# An antibody Fv against a pancrustacean CutA homolog

The starting design was an antibody Fv modelled across the loops, helices and strand residues of a CutA homolog from Pancrustacea.

Target: MSNGQDTRAVFVTAPSTEVAQTLAQACVNIIPGLTSVYEWEGKVQSDSESLLMIKTSDSKLSKLSEWVVQNHPYDVPEVIALPIQGGSESYINWIKETLKKAPIVKE

Starting Fv: VH: EVQLVESGGGLVQPGGSLRLSCAASEFTVSSYFMSWVRQAPGKGLEWVSVIYKSGSSLYADSVKGRFTISRDSSKNTLYLQMNSLRAEDTAVYYCARVYFRIGFAYWGQGTLVTVSS VL: DIQMTQPPSPLFASVGDRVTITCRASQSISDKLAWYQQKPGKAPKLLIYKASTLRSGVPSRFSGSGSETEFTLTISSLQPDDFATYYCQQNYSLLATFGQGTKVEIK

Here is the predicted structure of the unmutated complex.
């Protein structure tokens, strides 16, 4: 297993799969069928959403996060990142090579 | 309270140009997606354009290449530059603040654009 | 584009009637549907979002239901203030689209 300490898994929620596509970067999974449950004003709320799991490097994390926030239709988008503790060597290397080729997202 | 006030409408000849303004109060325009929506006389609502918080934009096919949405954060104002105007662009133009959990919760009162020879 | 279809206008009704307005989407839009009321010379007013959530300050006689492709706005007991045109609008896509509107007129 390769050490993935310089890579990050970034989780972003989106209102729909179509909006998630507009936020997608080079290394992303889009997971439909997310139910977001939370309490607001004393009542339990339930939203149908989609989840993005973006794989990026530590060095690109801040710029990616800022870009997502600025291009996300929510007032306060959900953007959180976790370190990738490890993974198969070929997949971790693939992430790194893909990030070298991928442009910063443009419209 | 949130307010949006459109201005700049008027009578213009086909092929002409016009710039609409939407002055916002009680919120910062660059902190939200903002849209223009129009309504031809006696017709339904038609979405025109949206500007992202980033400044990127999308347009309806009917106006793409002719209209440009923009903003000036120092004046807290949204703009719609309309070029190569056609008779079918005659409408009341509304600006609206976009919130995807809710939709278009805040609208201005509109400004009328008439494109006529 | 996601096409939104409403029944032909006008819909004739009397004060006290139960009024139902339908809206069909050309593809599944989950619960990402809003309803607006518009009176002549006025801007549209948001009534319902997320298909069934009533906006604060909207009378409880208004309700919304449906998901995916079929949606319904119901006025349980029509009041004089409710004679207006009603629009549905999808916000599943950043390319928002409206139905053509359904005008509720006095019988």
């Amino acid at each position: 297993m390769s050490n993935g300490q310089d890579t990050r898994a970034v989780f972003v929620t989106a209102p729909s799969t179509e909006v998630a596509q507009t936020l997608a970067q080079a290394c992303v999974n889009i997971i439909p069928g997310l139910t977001s449950v939370y309490e607001w004003e004393g009542k339990v709320q339930s939203d149908s959403e989609s989840l993005l799991m973006i794989k990026t490097s530590d060095s690109k994390l801040s710029k990616l996060s800022e870009w997502v926030v600025q291009n996300h239709p929510y007032d306060v988008p959900e953007v959180i990142a976790l370190p990738i503790q490890g993974g198969s060597e070929s997949y971790i290397n693939w992430i790194k090579e893909t990030l070298k080729k991928a442009p910063i997202v443009k419209e | 309270e949130v307010q949006l006030v459109e201005s700049g409408g008027g009578l213009v000849q086909p092929g002409g140009s016009l710039r609409l303004s939407c002055a916002a109060s009680e919120f910062t325009v660059s902190s939200y997606f903002m849209s223009w929506v129009r309504q031809a006389p006696g017709k339904g609502l038609e979405w025109v354009s949206v500007i992202y918080k980033s400044g990127s934009s999308l347009y309806a096919d009917s106006v793409k290449g002719r209209f440009t949405i923009s903003r000036d954060s120092s004046k807290n104002t949204l703009y719609l530059q309309m070029n190569s105007l056609r008779a079918e662009d005659t409408a009341v133009y509304y600006c609206a603040r976009v919130y995807f959990r809710i939709g278009f919760a805040y609208w201005g009162q509109g400004t009328l654009v008439t494109v006529s020879s | 584009d996601i096409q939104m279809t409403q029944p032909p206008s006008p819909l004739f009704a009397s004060v006290g009637d139960r009024v139902t307005i339908t809206c069909r989407a050309s593809q599944s839009i989950s619960d990402k549907l809003a309803w607006y009321q518009q009176k002549p010379g006025k801007a549209p007013k948001l009534l319902i979002y997320k298909a069934s959530t009533l906006r604060s300050g909207v009378p409880s006689r208004f309700s919304g239901s449906g998901s995916e492709t079929e949606f319904t706005l119901t006025i349980s007991s029509l009041q004089p203030d409710d004679f207006a045109t009603y629009y549905c609008q999808q916000n599943y896509s950043l390319l928002a689209t409206f139905g053509q509107g359904t005008k509720v007129e006095i019988k």

All structures and binding changes here were computed predictions, not measurements. H: and L: mark the antibody's heavy and light chains, numbered sequentially, and unprefixed residues belong to the target.

The heavy chain covered the stretch from V69 to D75, where a helix gave way to a loop, and extended H:R101 to the acidic D47 and E49. In the light chain, L:K50 also paired with D47, while CDR-L3 lay against S16, E18, V19 and T22.

## Around N71, D75 and S48

The first variant combined H:Y32H and H:Y52K, for a large predicted gain. Where tyrosine had rested against D75, histidine formed a hydrogen bond, a suitable interaction for a carboxylate. The lysine kept the contact with N71, and new hydrogen bonds joined H:R101 to Y38 and L:K50 to Q45. Neither mutation could be credited alone, and both entered the template, the best design so far, against which each new variant was compared.

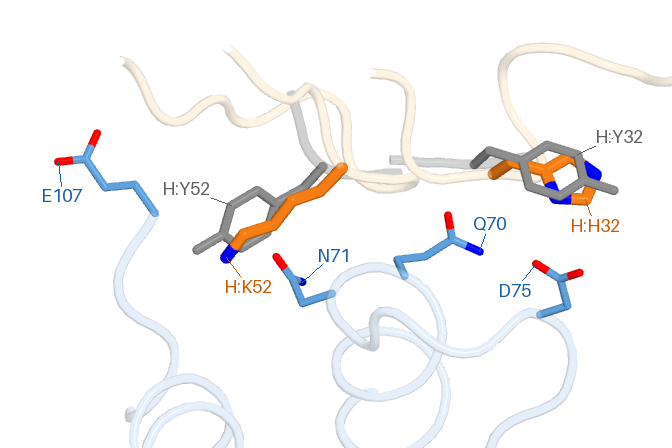
H:Y32H and H:Y52K with Q70, N71, D75 and E107, showing old side chains in gray, new ones in orange and target residues in blue. These views use one predicted model apiece and draw its polar contacts as dashes; only those that persist from model to model count as bonds in the text.

L:S30V with L:K32T was strongly disfavored by the calculation. The serine had only grazed S48, but the lysine had hydrogen-bonded to the backbone of P15 and S48. Neither replacement held a steady contact, and threonine was probably too short to bridge those segments.

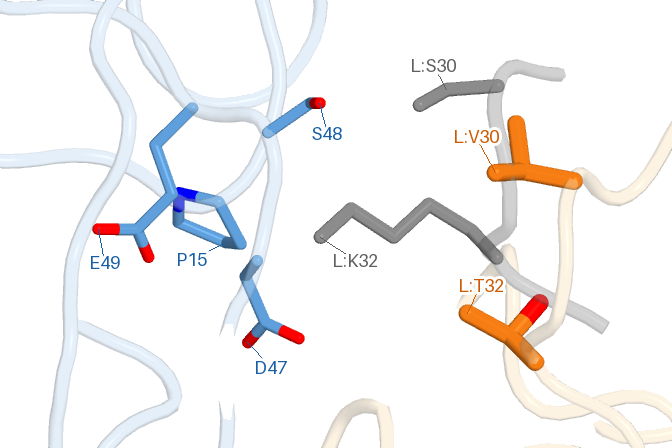
L:S30V and L:K32T with P15, D47, S48 and E49.

H:K52L and L:T53N together ranked far lower than the template. The lysine had lain against N71, while the threonine had no lasting partner. This variant could not be placed reliably on the target, so its contacts offered no explanation.

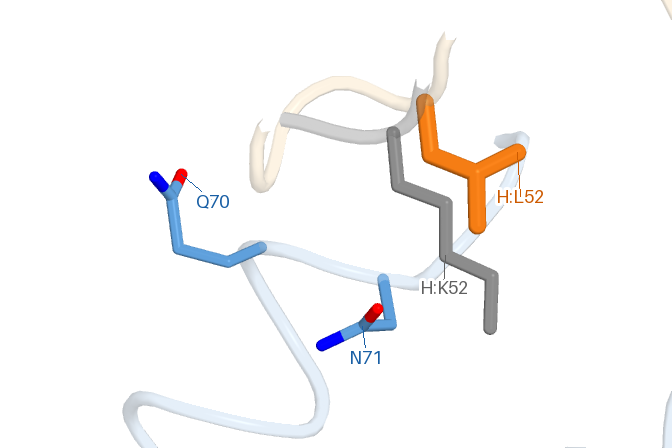
H:K52L with Q70 and N71.

Pairing H:Y99F with L:D31I brought a large predicted loss. Without the hydroxyl, the ring only brushed D75, and isoleucine gave up the aspartate's faint contact with S48. The hydrogen bond from H:R101 to Y38 also disappeared. Either mutation could have been responsible.

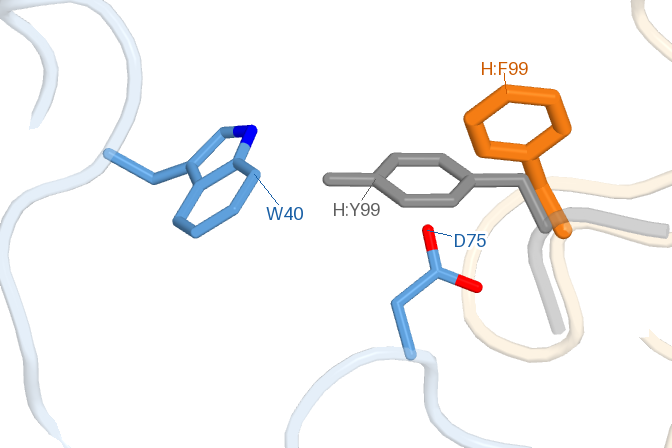
H:Y99F with W40 and D75.

## CDR-L3 at E18 and CDR-H2 at the helix end

L:Y92P alone was predicted to destabilize the complex severely. The tyrosine had leaned on S16 and E18 and hydrogen-bonded to S16 through its backbone, and proline kept none of this. Its constrained backbone and missing amide hydrogen probably suited this loop poorly. Several CDR-H2 contacts with Q70 and N71 were lost too.

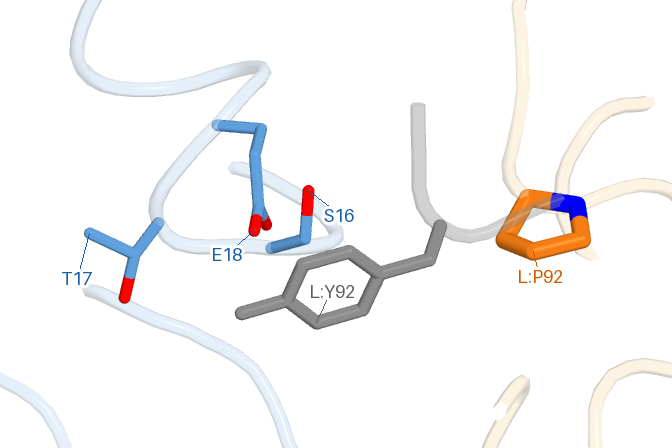
L:Y92P with S16, T17 and E18.

The calculation also strongly disfavored L:S30Q with L:S93N. Glutamine still skimmed S48 and asparagine retained the hydrogen bond to E18, so the local contacts explained little. The cost may have arisen elsewhere, as H:K52, H:Y99 and L:L94 loosened from N71, D75 and V19, respectively.

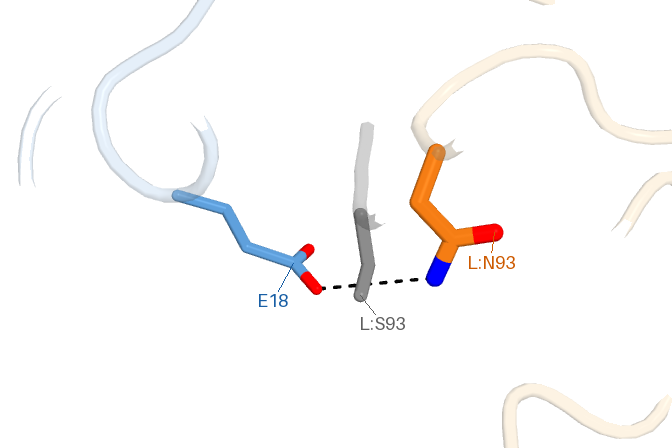
L:S93N with E18.

A variant carrying H:K53H and L:S93H ranked far lower. In the template, the lysine had hydrogen-bonded to the backbone of V69, H72 and Y74, and the serine to E18. No dependable model of the new complex emerged. An ammonium group suits the exposed carbonyls at a helix end, and histidine plausibly could not replace it, though the light-chain mutation may also have mattered.

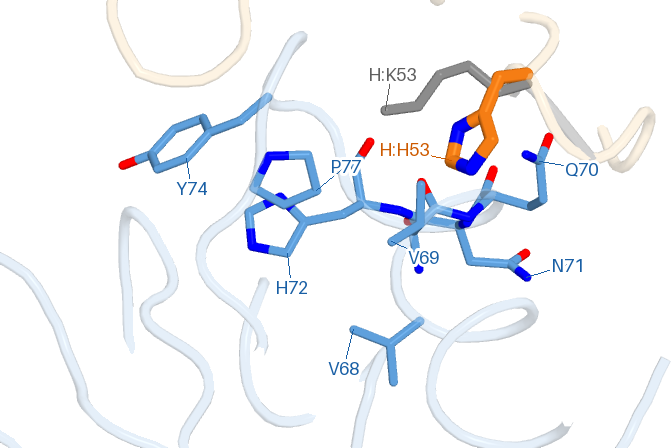
H:K53H laid onto the template's pose, with V68, V69, Q70, N71, H72, Y74 and P77.

H:K52Q plus L:D31N was predicted to be highly deleterious. Glutamine made only glancing contact with N71, where lysine had sat closely, and asparagine stayed peripheral, near S46 and S48. H:R97 gained a salt bridge to D75, but the hydrogen bonds from H:R101 to Y38 and L:S93 to E18 were lost. Both mutated positions had featured in earlier losses, also in pairs, so their separate roles remained unresolved.

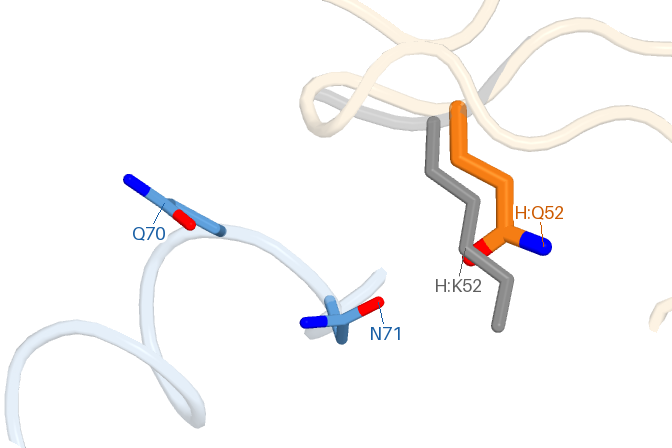
H:K52Q with Q70 and N71.

## CDR-H3 beside D75

The single mutation H:Y99K was favored by the calculation and was carried into the template. Tyrosine had rested against D75, whereas lysine found no steady partner. Longer-range attraction to this acidic surface, or relief from an awkwardly placed ring, might have helped, but the contacts did not explain the gain.

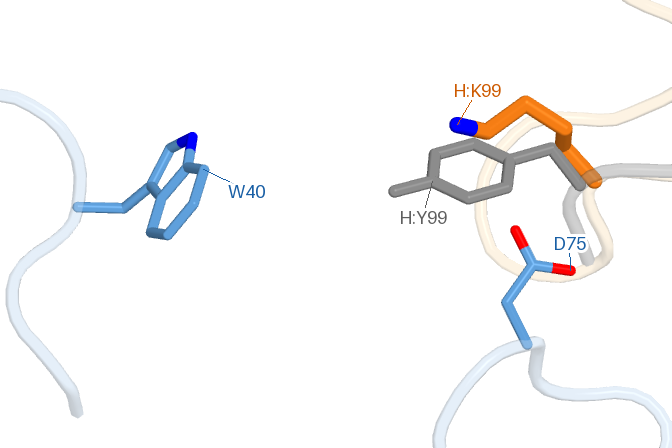
H:Y99K with W40 and D75.

H:K99N with L:Y92L ranked lower than this new template. Asparagine reached D75 and hydrogen-bonded to it, while leucine preserved the backbone bond to S16 but lost the tyrosine's contact with E18. H:F100 also drew away from P15 and V19, and L:L94 from T22. The lost packing may have outweighed the added polar interactions, which included a salt bridge from H:R101 to E78.

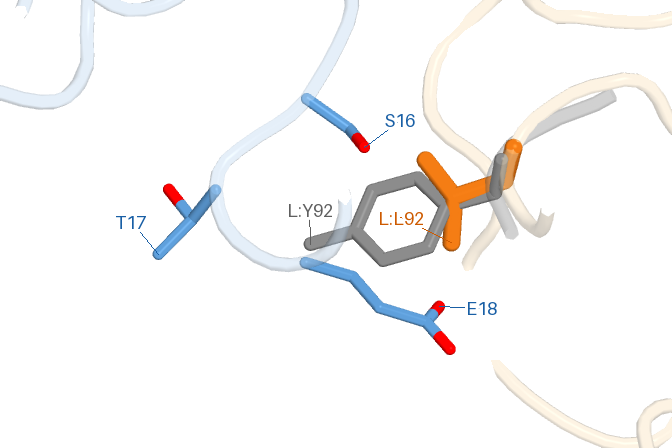
L:Y92L with S16, T17 and E18.

## The light chain at D47 and the E18 helix

Combining H:S56E and L:K50Y produced a large predicted loss. Glutamate, like serine, scarcely reached N71. Tyrosine lay against D47 and hydrogen-bonded to it, in place of the lysine's salt bridge. Both mutations made the antibody more negative, probably a poor match for an acidic site.

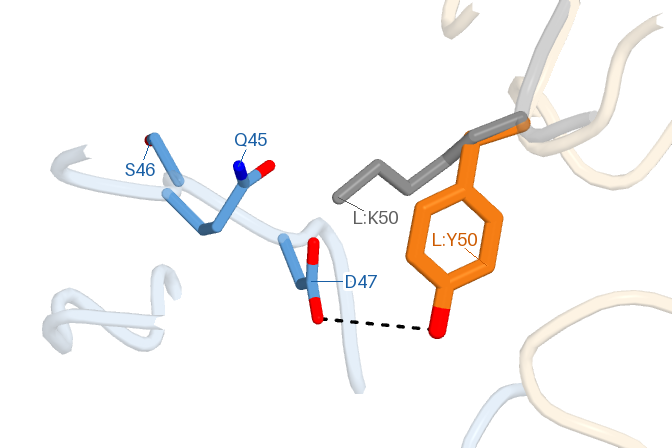
L:K50Y with Q45, S46 and D47.

L:L94M on its own was predicted to be deleterious. Leucine had nestled among V19, T22 and P73, while methionine kept only V19 and P73. The branched side chain seemed to fit this largely nonpolar patch better.

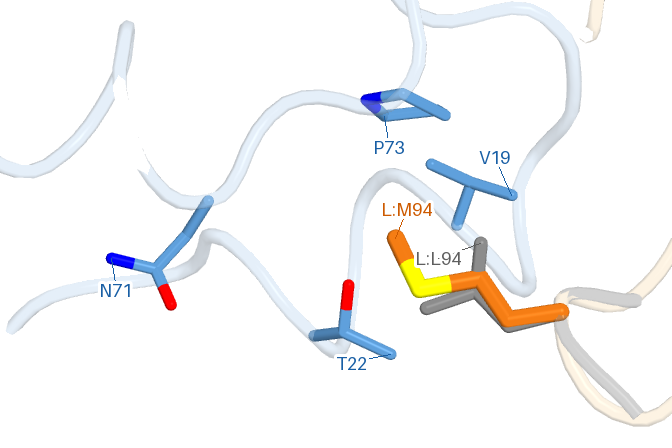
L:L94M with V19, T22, N71 and P73.

H:S56A together with L:S93E was disfavored by the calculation. Alanine remained at the fringe, near N71 and E107. The likelier cause was the glutamate, which exchanged serine's hydrogen bond to E18 for a close approach between two negative charges.

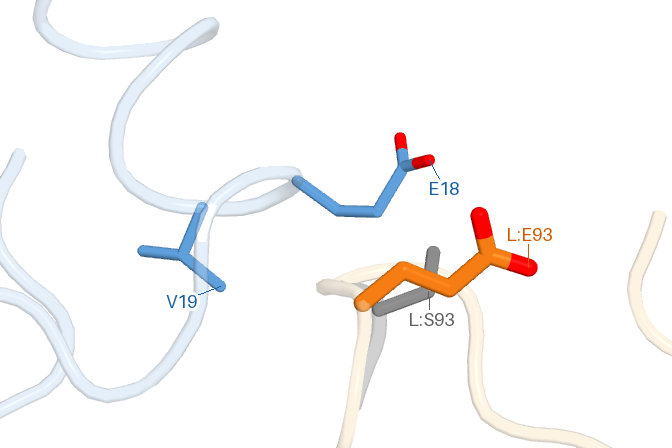
L:S93E with E18 and V19.

## The heavy chain on the H72–D75 loop

H:K99D with H:G103P was predicted to stabilize the complex, and both mutations joined the template. Unlike lysine, aspartate settled against Y74 and D75 and hydrogen-bonded to the D75 backbone, despite the nearby like charge. Proline, like glycine, had no steady target contact, but may have stiffened CDR-H3. H:F100 gained a main-chain hydrogen bond with P73, H:H32 closed in on D75, and L:K32 bonded to the P15 backbone. The two mutations' contributions could not be separated.

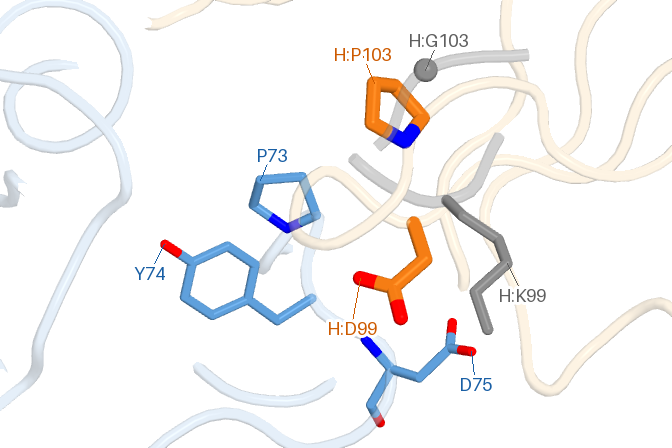
H:K99D and H:G103P with P73, Y74 and D75.

H:F33S with H:D99L ranked far lower. Phenylalanine had spanned N71, H72 and P73, whereas serine hardly reached H72. Leucine abandoned the aspartate's contacts and met W40 instead, while H:K53 lost its bond to the H72 backbone. Removing both an aromatic surface and a polar anchor probably shifted the heavy chain's seating on this loop.

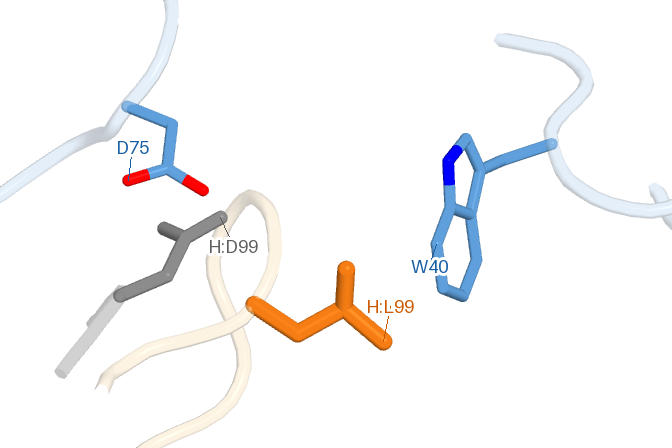
H:D99L with W40 and D75, the template laid onto the variant's pose.

## The interface as a whole

The best design carried H:Y32H, H:Y52K, H:Y99D and H:G103P relative to the start. It ranked far higher than the starting Fv, and its interface was predicted with confidence.

Final Fv: VH: EVQLVESGGGLVQPGGSLRLSCAASEFTVSSHFMSWVRQAPGKGLEWVSVIKKSGSSLYADSVKGRFTISRDSSKNTLYLQMNSLRAEDTAVYYCARVDFRIPFAYWGQGTLVTVSS VL: DIQMTQPPSPLFASVGDRVTITCRASQSISDKLAWYQQKPGKAPKLLIYKASTLRSGVPSRFSGSGSETEFTLTISSLQPDDFATYYCQQNYSLLATFGQGTKVEIK

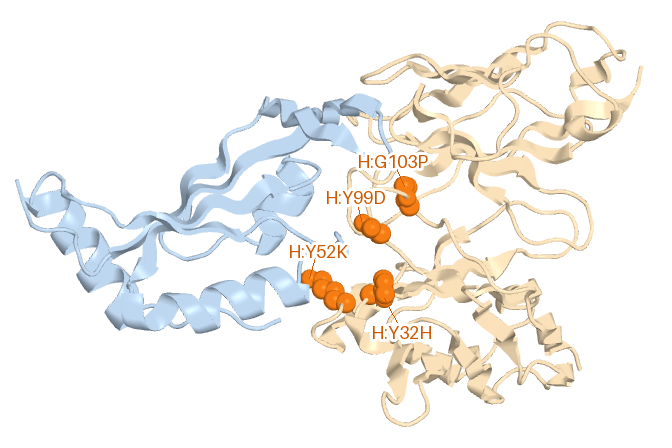
The final complex, with the target pale blue, the antibody pale orange and side chains differing from the start as orange spheres.

The predictions favored a heavy chain that combined hydrogen bonds with aromatic packing along V69–D75. H:K53, H:S54 and H:D99 engaged the target backbone, H:H32 bonded to D75, H:K52 lay against N71, and H:F33 and H:F100 covered P73. Position H:99 accepted either charge, though aspartate was tested only alongside H:P103.

Elsewhere, the favored designs kept positive side chains at H:R101 and L:K50 for D47, and a long hydrogen-bond donor at L:K32 for the P15 and S48 backbone. In CDR-L3 they retained aromatic L:Y92, small polar L:S93 and branched L:L94.

The calculations argued most directly against proline at L:92 and methionine at L:94. With less certainty, because the mutations came in pairs, they also disfavored placing an acid beside E18, shrinking H:F33, and replacing L:D31 or the lysines that contacted the target.